Side-chain edits to a minibinder against Cystatin A3

The target is Cystatin A3 from Acytosteliaceae, or possibly one domain of it: MLGSIKPHEVDAEVIAAVNAVRADSKLAAIQGSFVPVQAGSQVVAGTNYFVKVEVNGGFVHLRIFKALNGEYSLHSIQEGKTLEEPITYF

The starting design is a helical minibinder of 82 residues: SVLDVFFRRNRRVMAVFDQLPGDPEADELLEELAREALKLYRLLADPSISPGFRAKVTRRMLKVFDSYEEQFRDLIERRRRQ

Structure prediction before any mutation:
């Protein structure tokens, strides 16, 4: 297991997490395609989702926190990723 | 509120944990904290518990977060010496 990140299907939960943070100001420069293609998760008090998202011109990795009360927040983004590049803890 | 305190403490301990990326000992501690914190959250979010019991659970929550934060900080220090 790569740290505490476990593989997670791009299921309804991951899609909901990405949609919930889509309007975050950290993502303002990314327009057009925004398609989750791979994910991992980490159990905390809540859940951290690590999501590879296909965008115009490549891929980004998102770290999204879902709090125990169900609220989502975007923690950070890594830009300039490739399809083959594995999701790692950040 | 008590839940505001809970979320603030959780955010604080996660910020310390983030200084240990990929550390298997830190990952194990985080899983332990996550299980205990979930139990405490469920009690603190329940409006039907008595004020006395709520106070007791609040004190436990603070001790749990303090204990794990200390363990993460001790681990950071140990890694710096290596």
């Amino acid at each position: 297991m790569l740290g505490s990140i476990k593989p997670h299907e791009v299921d309804a939960e991951v899609i909901a997490a990405v949609n919930a943070v889509r309007a975050d100001s950290k993502l303002a420069a990314i327009q057009g395609s925004f398609v989750p293609v791979q994910a991992g998760s980490q159990v905390v008090a809540g859940t951290n989702y690590f999501v590879k998202v296909e965008v115009n011109g490549g891929f980004v990795h998102l770290r999204i926190f879902k709090a125990l009360n169900g609220e989502y927040s975007l923690h950070s983004i890594q830009e300039g990723k490739t399809l083959e590049e594995p999701i790692t803890y950040f | 509120s008590v839940l505001d305190v809970f979320f603030r403490r959780n955010r604080r301990v996660m910020a310390v944990f983030d200084q240990l990326p990929g550390d298997p000992e830190a990952d194990e501690l985080l899983e332990e904290l996550a299980r205990e914190a979930l139990k405490l959250y469920r009690l603190l979010a329940d409006p039907s518990i008595s004020p006395g019991f709520r106070a007791k659970v609040t004190r436990r929550m603070l001790k749990v977060f303090d204990s794990y934060e200390e363990q993460f900080r001790d681990l950071i220090e140990r890694r710096r010496r290596q």

The site spans target strand residues Gln42, Val43, Asn48, Arg63, Phe65, Ala67, Ser73 and His75, and loop residues Ser4, Val44, Ala45, Leu68, Asn69 and Tyr89. The binder meets it with its first two helices and the loop between them. All structures and changes in binding described here are computational predictions, not experimental observations. Each candidate is compared with the reference, meaning the best design so far, which is initially the starting design.

The first candidate is Phe17His, in the binder's first helix, where the phenyl ring rests against target Tyr89. The edit is expected to hurt. The variant cannot be placed reliably on the target, so its contacts are unknown, but a smaller, more polar ring may be a poorer partner for this surface.

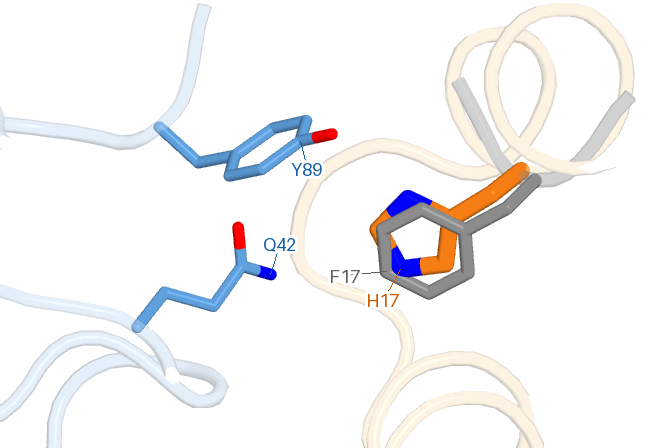
Phe17His is overlaid on the reference pose near target Gln42 and Tyr89, with the old side chain gray, the new one orange and target residues blue. Here and below, any dashes link polar atoms that lie close in one sampled model; the text counts only contacts that most of the models share.

Asn10Phe + Phe17His pairs the same histidine with an edit to binder Asn10, which only grazes target Ala45 and Phe65. This candidate ranks far lower than the reference, and its binding mode is uncertain. Since the histidine alone costs less, Phe10 probably adds a penalty, perhaps because its ring is too bulky for the space.

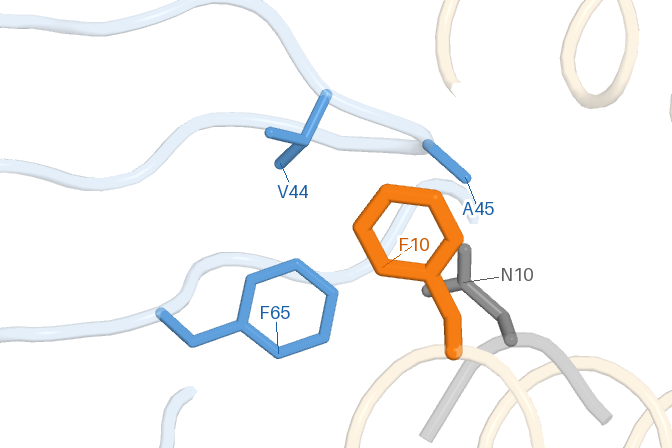
Asn10Phe is shown with target Val44, Ala45 and Phe65.

Ala34Val enlarges a residue of the second helix that lies against target Val43 and Val44. The modelled interaction gets weaker, and no dependable pose emerges. Valine may crowd a close approach, and its branched side chain also suits a helix less well than alanine does.

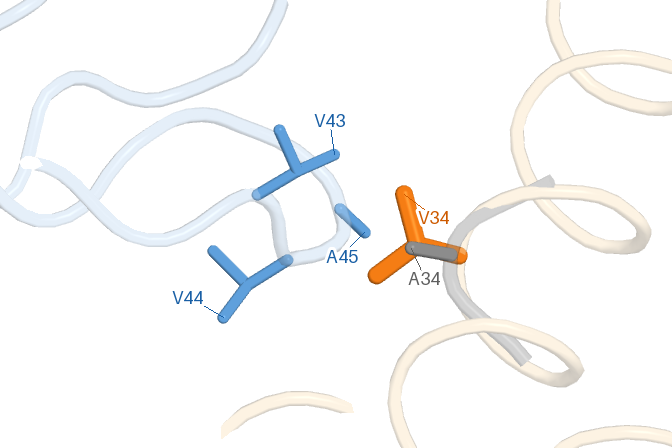
Ala34Val is superimposed on the reference pose beside target Val43, Val44 and Ala45.

In the first helix, Phe7Met replaces a ring that contacts target Ala67 and Asn69. The candidate ranks lower, with its placement unresolved. Methionine remains hydrophobic but is flexible, so a flat, rigid side chain may fit this position better.

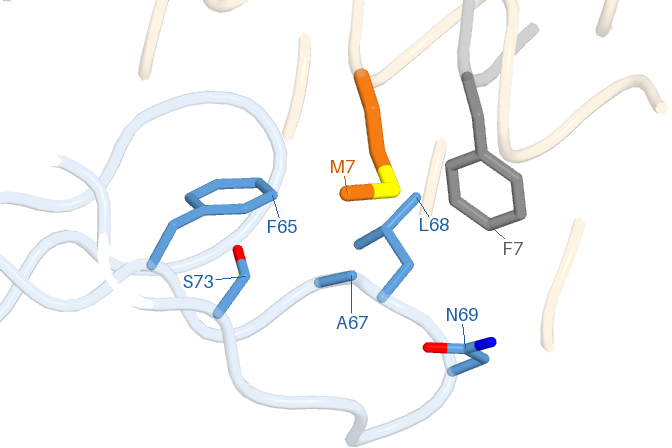
Phe7Met is shown with target Phe65, Ala67, Leu68, Asn69 and Ser73.

Phe6Trp + Leu38Tyr alters both helices around target Leu68, which binder Phe6 leans on and binder Leu38 only brushes. Together the edits are expected to hurt. The larger aromatics might overfill this region, though there is no trustworthy pose to show it, and neither edit can be blamed individually.

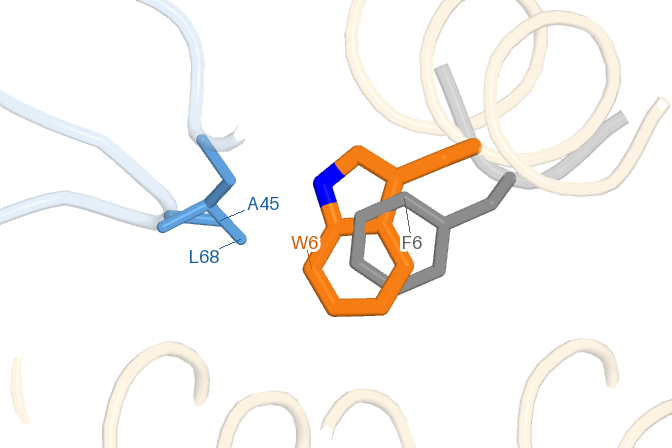
Phe6Trp is laid onto the reference pose near target Ala45 and Leu68.

Asp18Gln + Tyr41Asn changes two well-separated contacts. Asp18, in the first helix, forms a salt bridge with target Arg63 and a hydrogen bond to target Tyr89, while Tyr41, in the second, rests on target Leu68. The modelled interaction weakens and the pose becomes uncertain. Glutamine lacks the charge for a salt bridge and asparagine offers little surface to a leucine, so either edit could be responsible.

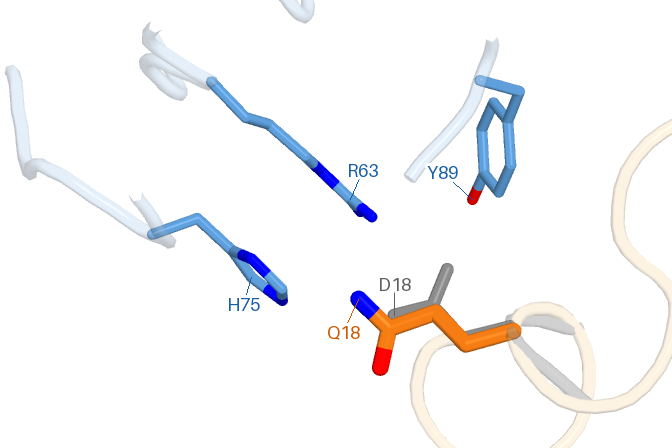
Asp18Gln is overlaid on the reference pose with target Arg63, His75 and Tyr89.

Leu30Gln puts an amide in the second helix, where the leucine sits against target Gln42 and Val44. This candidate ranks far higher and becomes the reference. Gln30 keeps the Val44 contact but leaves Gln42. Elsewhere, binder Met14, already on Val44, reaches target Phe65, and binder Tyr41 reaches target Asn69. Binder Phe17 loses its packing with Tyr89, and binder Asp27 its packing with Ser4. Glutamine's methylene groups can cover a valine while its tip tolerates water, which may let the helices settle differently. Its own contacts do not explain so large a gain.

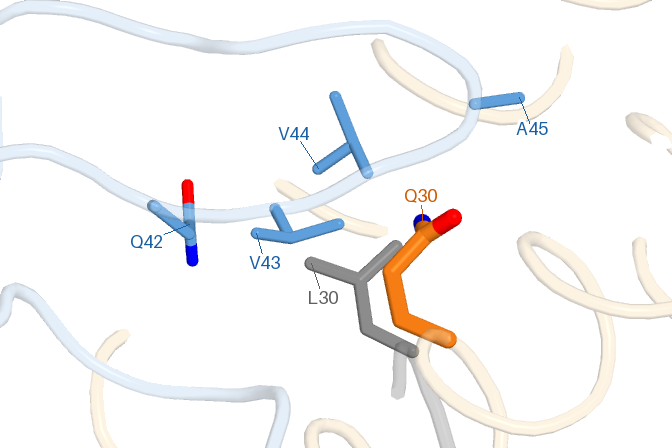
Leu30Gln is shown with target Gln42, Val43, Val44 and Ala45.

Pro21Gly removes the ring of a binder loop residue that lies on target Tyr89. The ranking is essentially unchanged, and the edit is not carried forward. Gly21 scarcely reaches Tyr89, while binder Asp27 gains packing and a hydrogen bond with target Ser4. Either the proline contact matters little or these changes offset its loss.

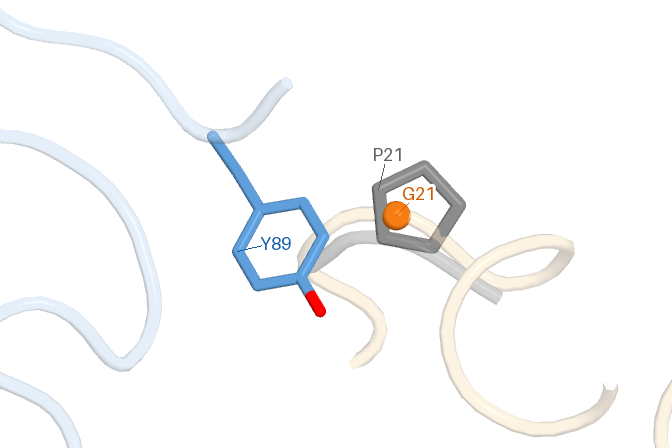
Pro21Gly is shown beside target Tyr89.

Asp27Gln lengthens and neutralizes a residue of the second helix that now contacts target Gly3. The modelled interaction gets stronger, and the edit joins Gln30 in the reference. Gln27 lies against target Ser4 and hydrogen-bonds to Ser4, Gln42 and the backbone of Val43. Binder Glu31 also gains contact with Val43, and binder Ala34 with Ala45. The likely advantage is a longer side chain that can both donate and accept hydrogen bonds, linking the target's N-terminal segment and the neighboring strand.

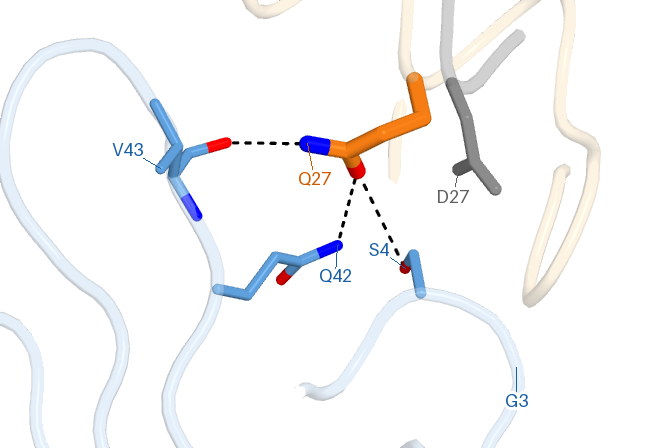
Asp27Gln is shown with target Gly3, Ser4, Gln42 and Val43.

Phe7His + Pro21Gly edits the ring that meets target Ala67 and Asn69, along with the proline on target Tyr89. The pair is expected to help, and both edits enter the reference. His7 contacts Asn69 but no longer Ala67, and Gly21 stays at the fringe of Tyr89. Glycine made little difference earlier, which points to histidine, although that comparison predates Gln27 and does not settle the credit. Unlike methionine, histidine preserves a flat ring, and its polarity may suit the neighboring asparagine.

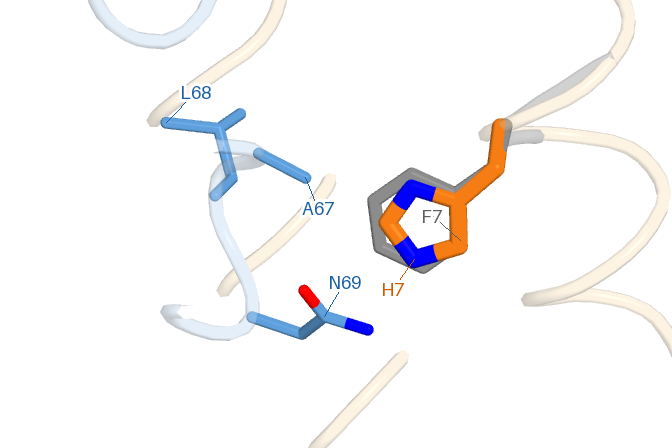
Phe7His is shown with target Ala67, Leu68 and Asn69.

In Phe17Tyr + Ala37Glu, the binder's Phe17 now rests on target Gln42, and Ala37 lies at the edge of target Ala45 and Leu68. The candidate ranks much lower and has no reliable placement. An added hydroxyl may fit poorly at position 17, or a charged glutamate may be unwelcome beside nonpolar residues, but the two effects cannot be separated.

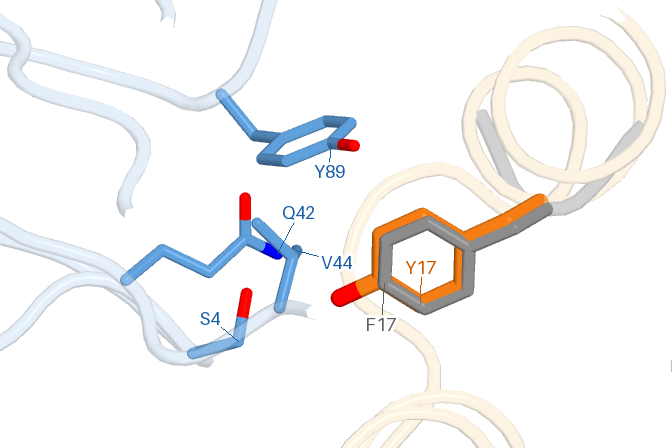
Phe17Tyr is superimposed on the reference pose among target Ser4, Gln42, Val44 and Tyr89.

Phe17Ala, made alone, removes the ring that meets target Gln42. The modelled interaction gets weaker. Ala17 makes no persistent contact with the target, and binder Ala34 loses its contact with Ala45. Taken with the histidine result, this suggests that a large nonpolar ring here helps seat the binder.

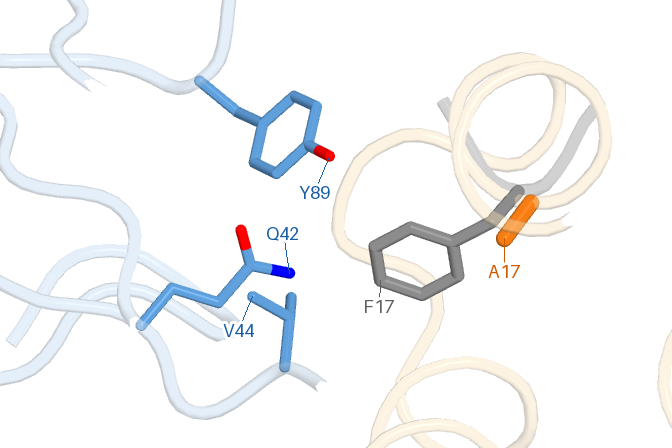
Phe17Ala is shown with target Gln42, Val44 and Tyr89.

Tyr41Phe deletes only the hydroxyl from a binder ring lying against target Leu68 and Asn69. The edit is expected to hurt greatly, and it leaves the pose in doubt. The hydroxyl may suit the polar surroundings of Asn69, but Tyr41 shows no hydrogen bond to the target, so the contacts leave the size of the loss unexplained.

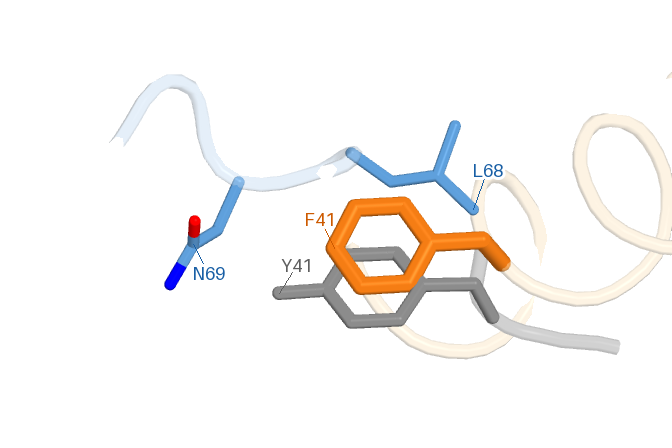
Tyr41Phe is shown with target Leu68 and Asn69.

Arg11Ser + Glu31Ile changes a first-helix arginine that skims target Phe65 and Ser73, and a second-helix glutamate that rests on target Val43. This candidate falls far below the reference, with no well-defined binding mode. Both edits replace a long, charged, helix-favoring side chain with one less suited to a helix, and either could account for the decline.

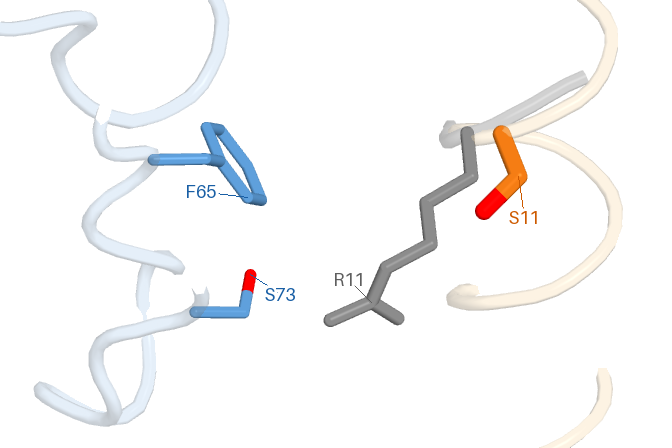
Arg11Ser is laid onto the reference pose near target Phe65 and Ser73.

Arg11Lys + Gly21Arg alters two marginal binder positions, the first near target Phe65 and Ser73 and the second near target Tyr89. The modelled interaction is about the same, so the reference stands. Lys11 has no lasting target contact, and Arg21 only grazes Tyr89. Position 21 appears permissive, and position 11 seems to accept another long, positive side chain.

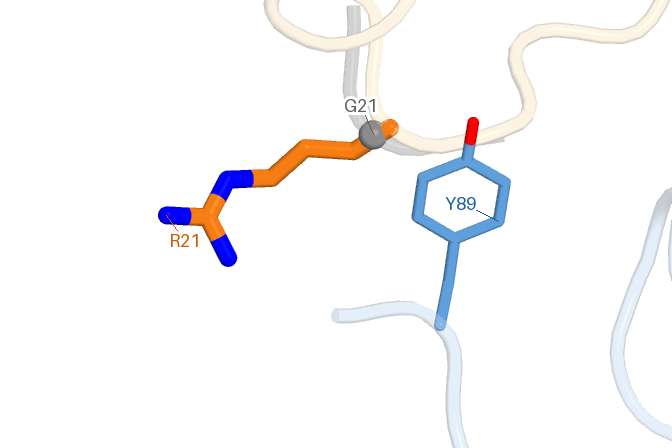
Gly21Arg is shown beside target Tyr89.

Asn10Tyr + Gln30Thr replaces binder Asn10, which now hydrogen-bonds to the backbone of target Ala45, and binder Gln30, which covers target Val44. The modelled interaction gets much weaker. Tyr10 retains a hydrogen bond to that backbone and packs against Ala45 and Phe65, while Thr30 hardly reaches Val43 and Val44. Binder Phe17 regains Tyr89, but binder His7 loses Asn69 and binder Met14 loses Phe65. The tyrosine may displace the first helix, in keeping with the Phe10 result, and threonine may be too short. Neither is isolated, but the added contacts at position 10 evidently do not make up for what is lost.

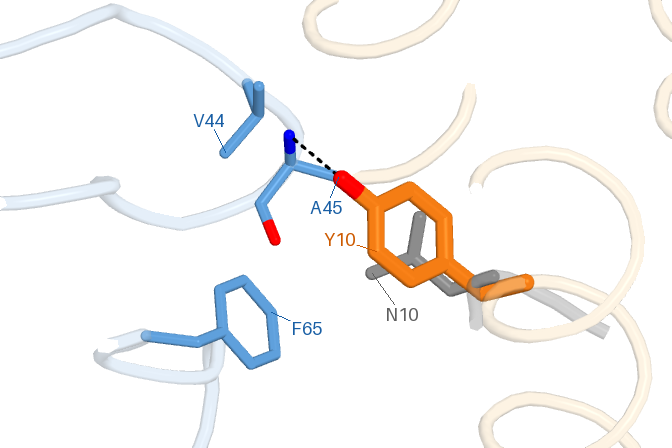
Asn10Tyr is shown with target Val44, Ala45 and Phe65.

The best design overall is Phe7His + Pro21Gly + Asp27Gln + Leu30Gln, which ranks far higher than the starting design and has a confidently predicted interface. Its sequence is: SVLDVFHRRNRRVMAVFDQLGGDPEAQELQEELAREALKLYRLLADPSISPGFRAKVTRRMLKVFDSYEEQFRDLIERRRRQ

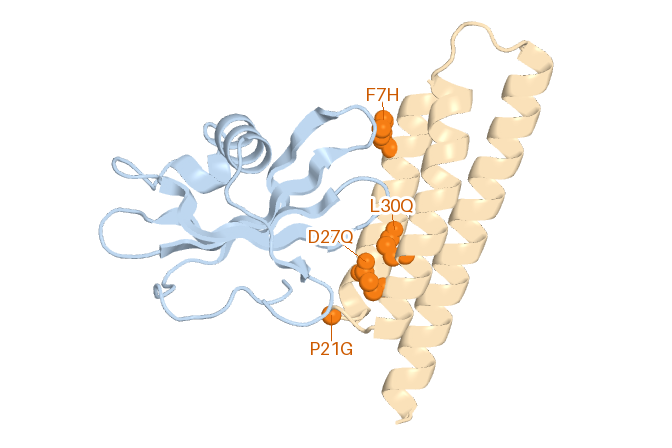
The final complex shows the target in pale blue and the binder in pale orange, with side chains that differ from the start as orange spheres.

For this target, the predictions favor a binder that surrounds the target's Val43, Val44 and Ala45 with modestly sized side chains and offers polar groups nearby. On the binder, the best-supported choices are glutamine at 30 over Val44, glutamine at 27 to hydrogen-bond with Gln42 and the Val43 backbone, alanine at 34, phenylalanine at 17 against Gln42, and tyrosine at 41 against Leu68 and Asn69. Histidine at 7 beside Asn69 is also favored, though less directly. The remaining interface comes from binder Phe6 on Leu68, Asn10 at the Ala45 backbone, Met14 on Val44 and Phe65, Glu31 on Val43, and Asp18 with Arg63 and Tyr89, none of which was varied alone. Loop position 21 seems to need no particular side chain.

The predictions disfavor valine at 34, methionine at 7, a smaller or more polar residue at 17, and loss of the hydroxyl at 41. Evidence from paired edits also counsels against aromatic rings at 10, added bulk around target Leu68, and removal of the charge at 18.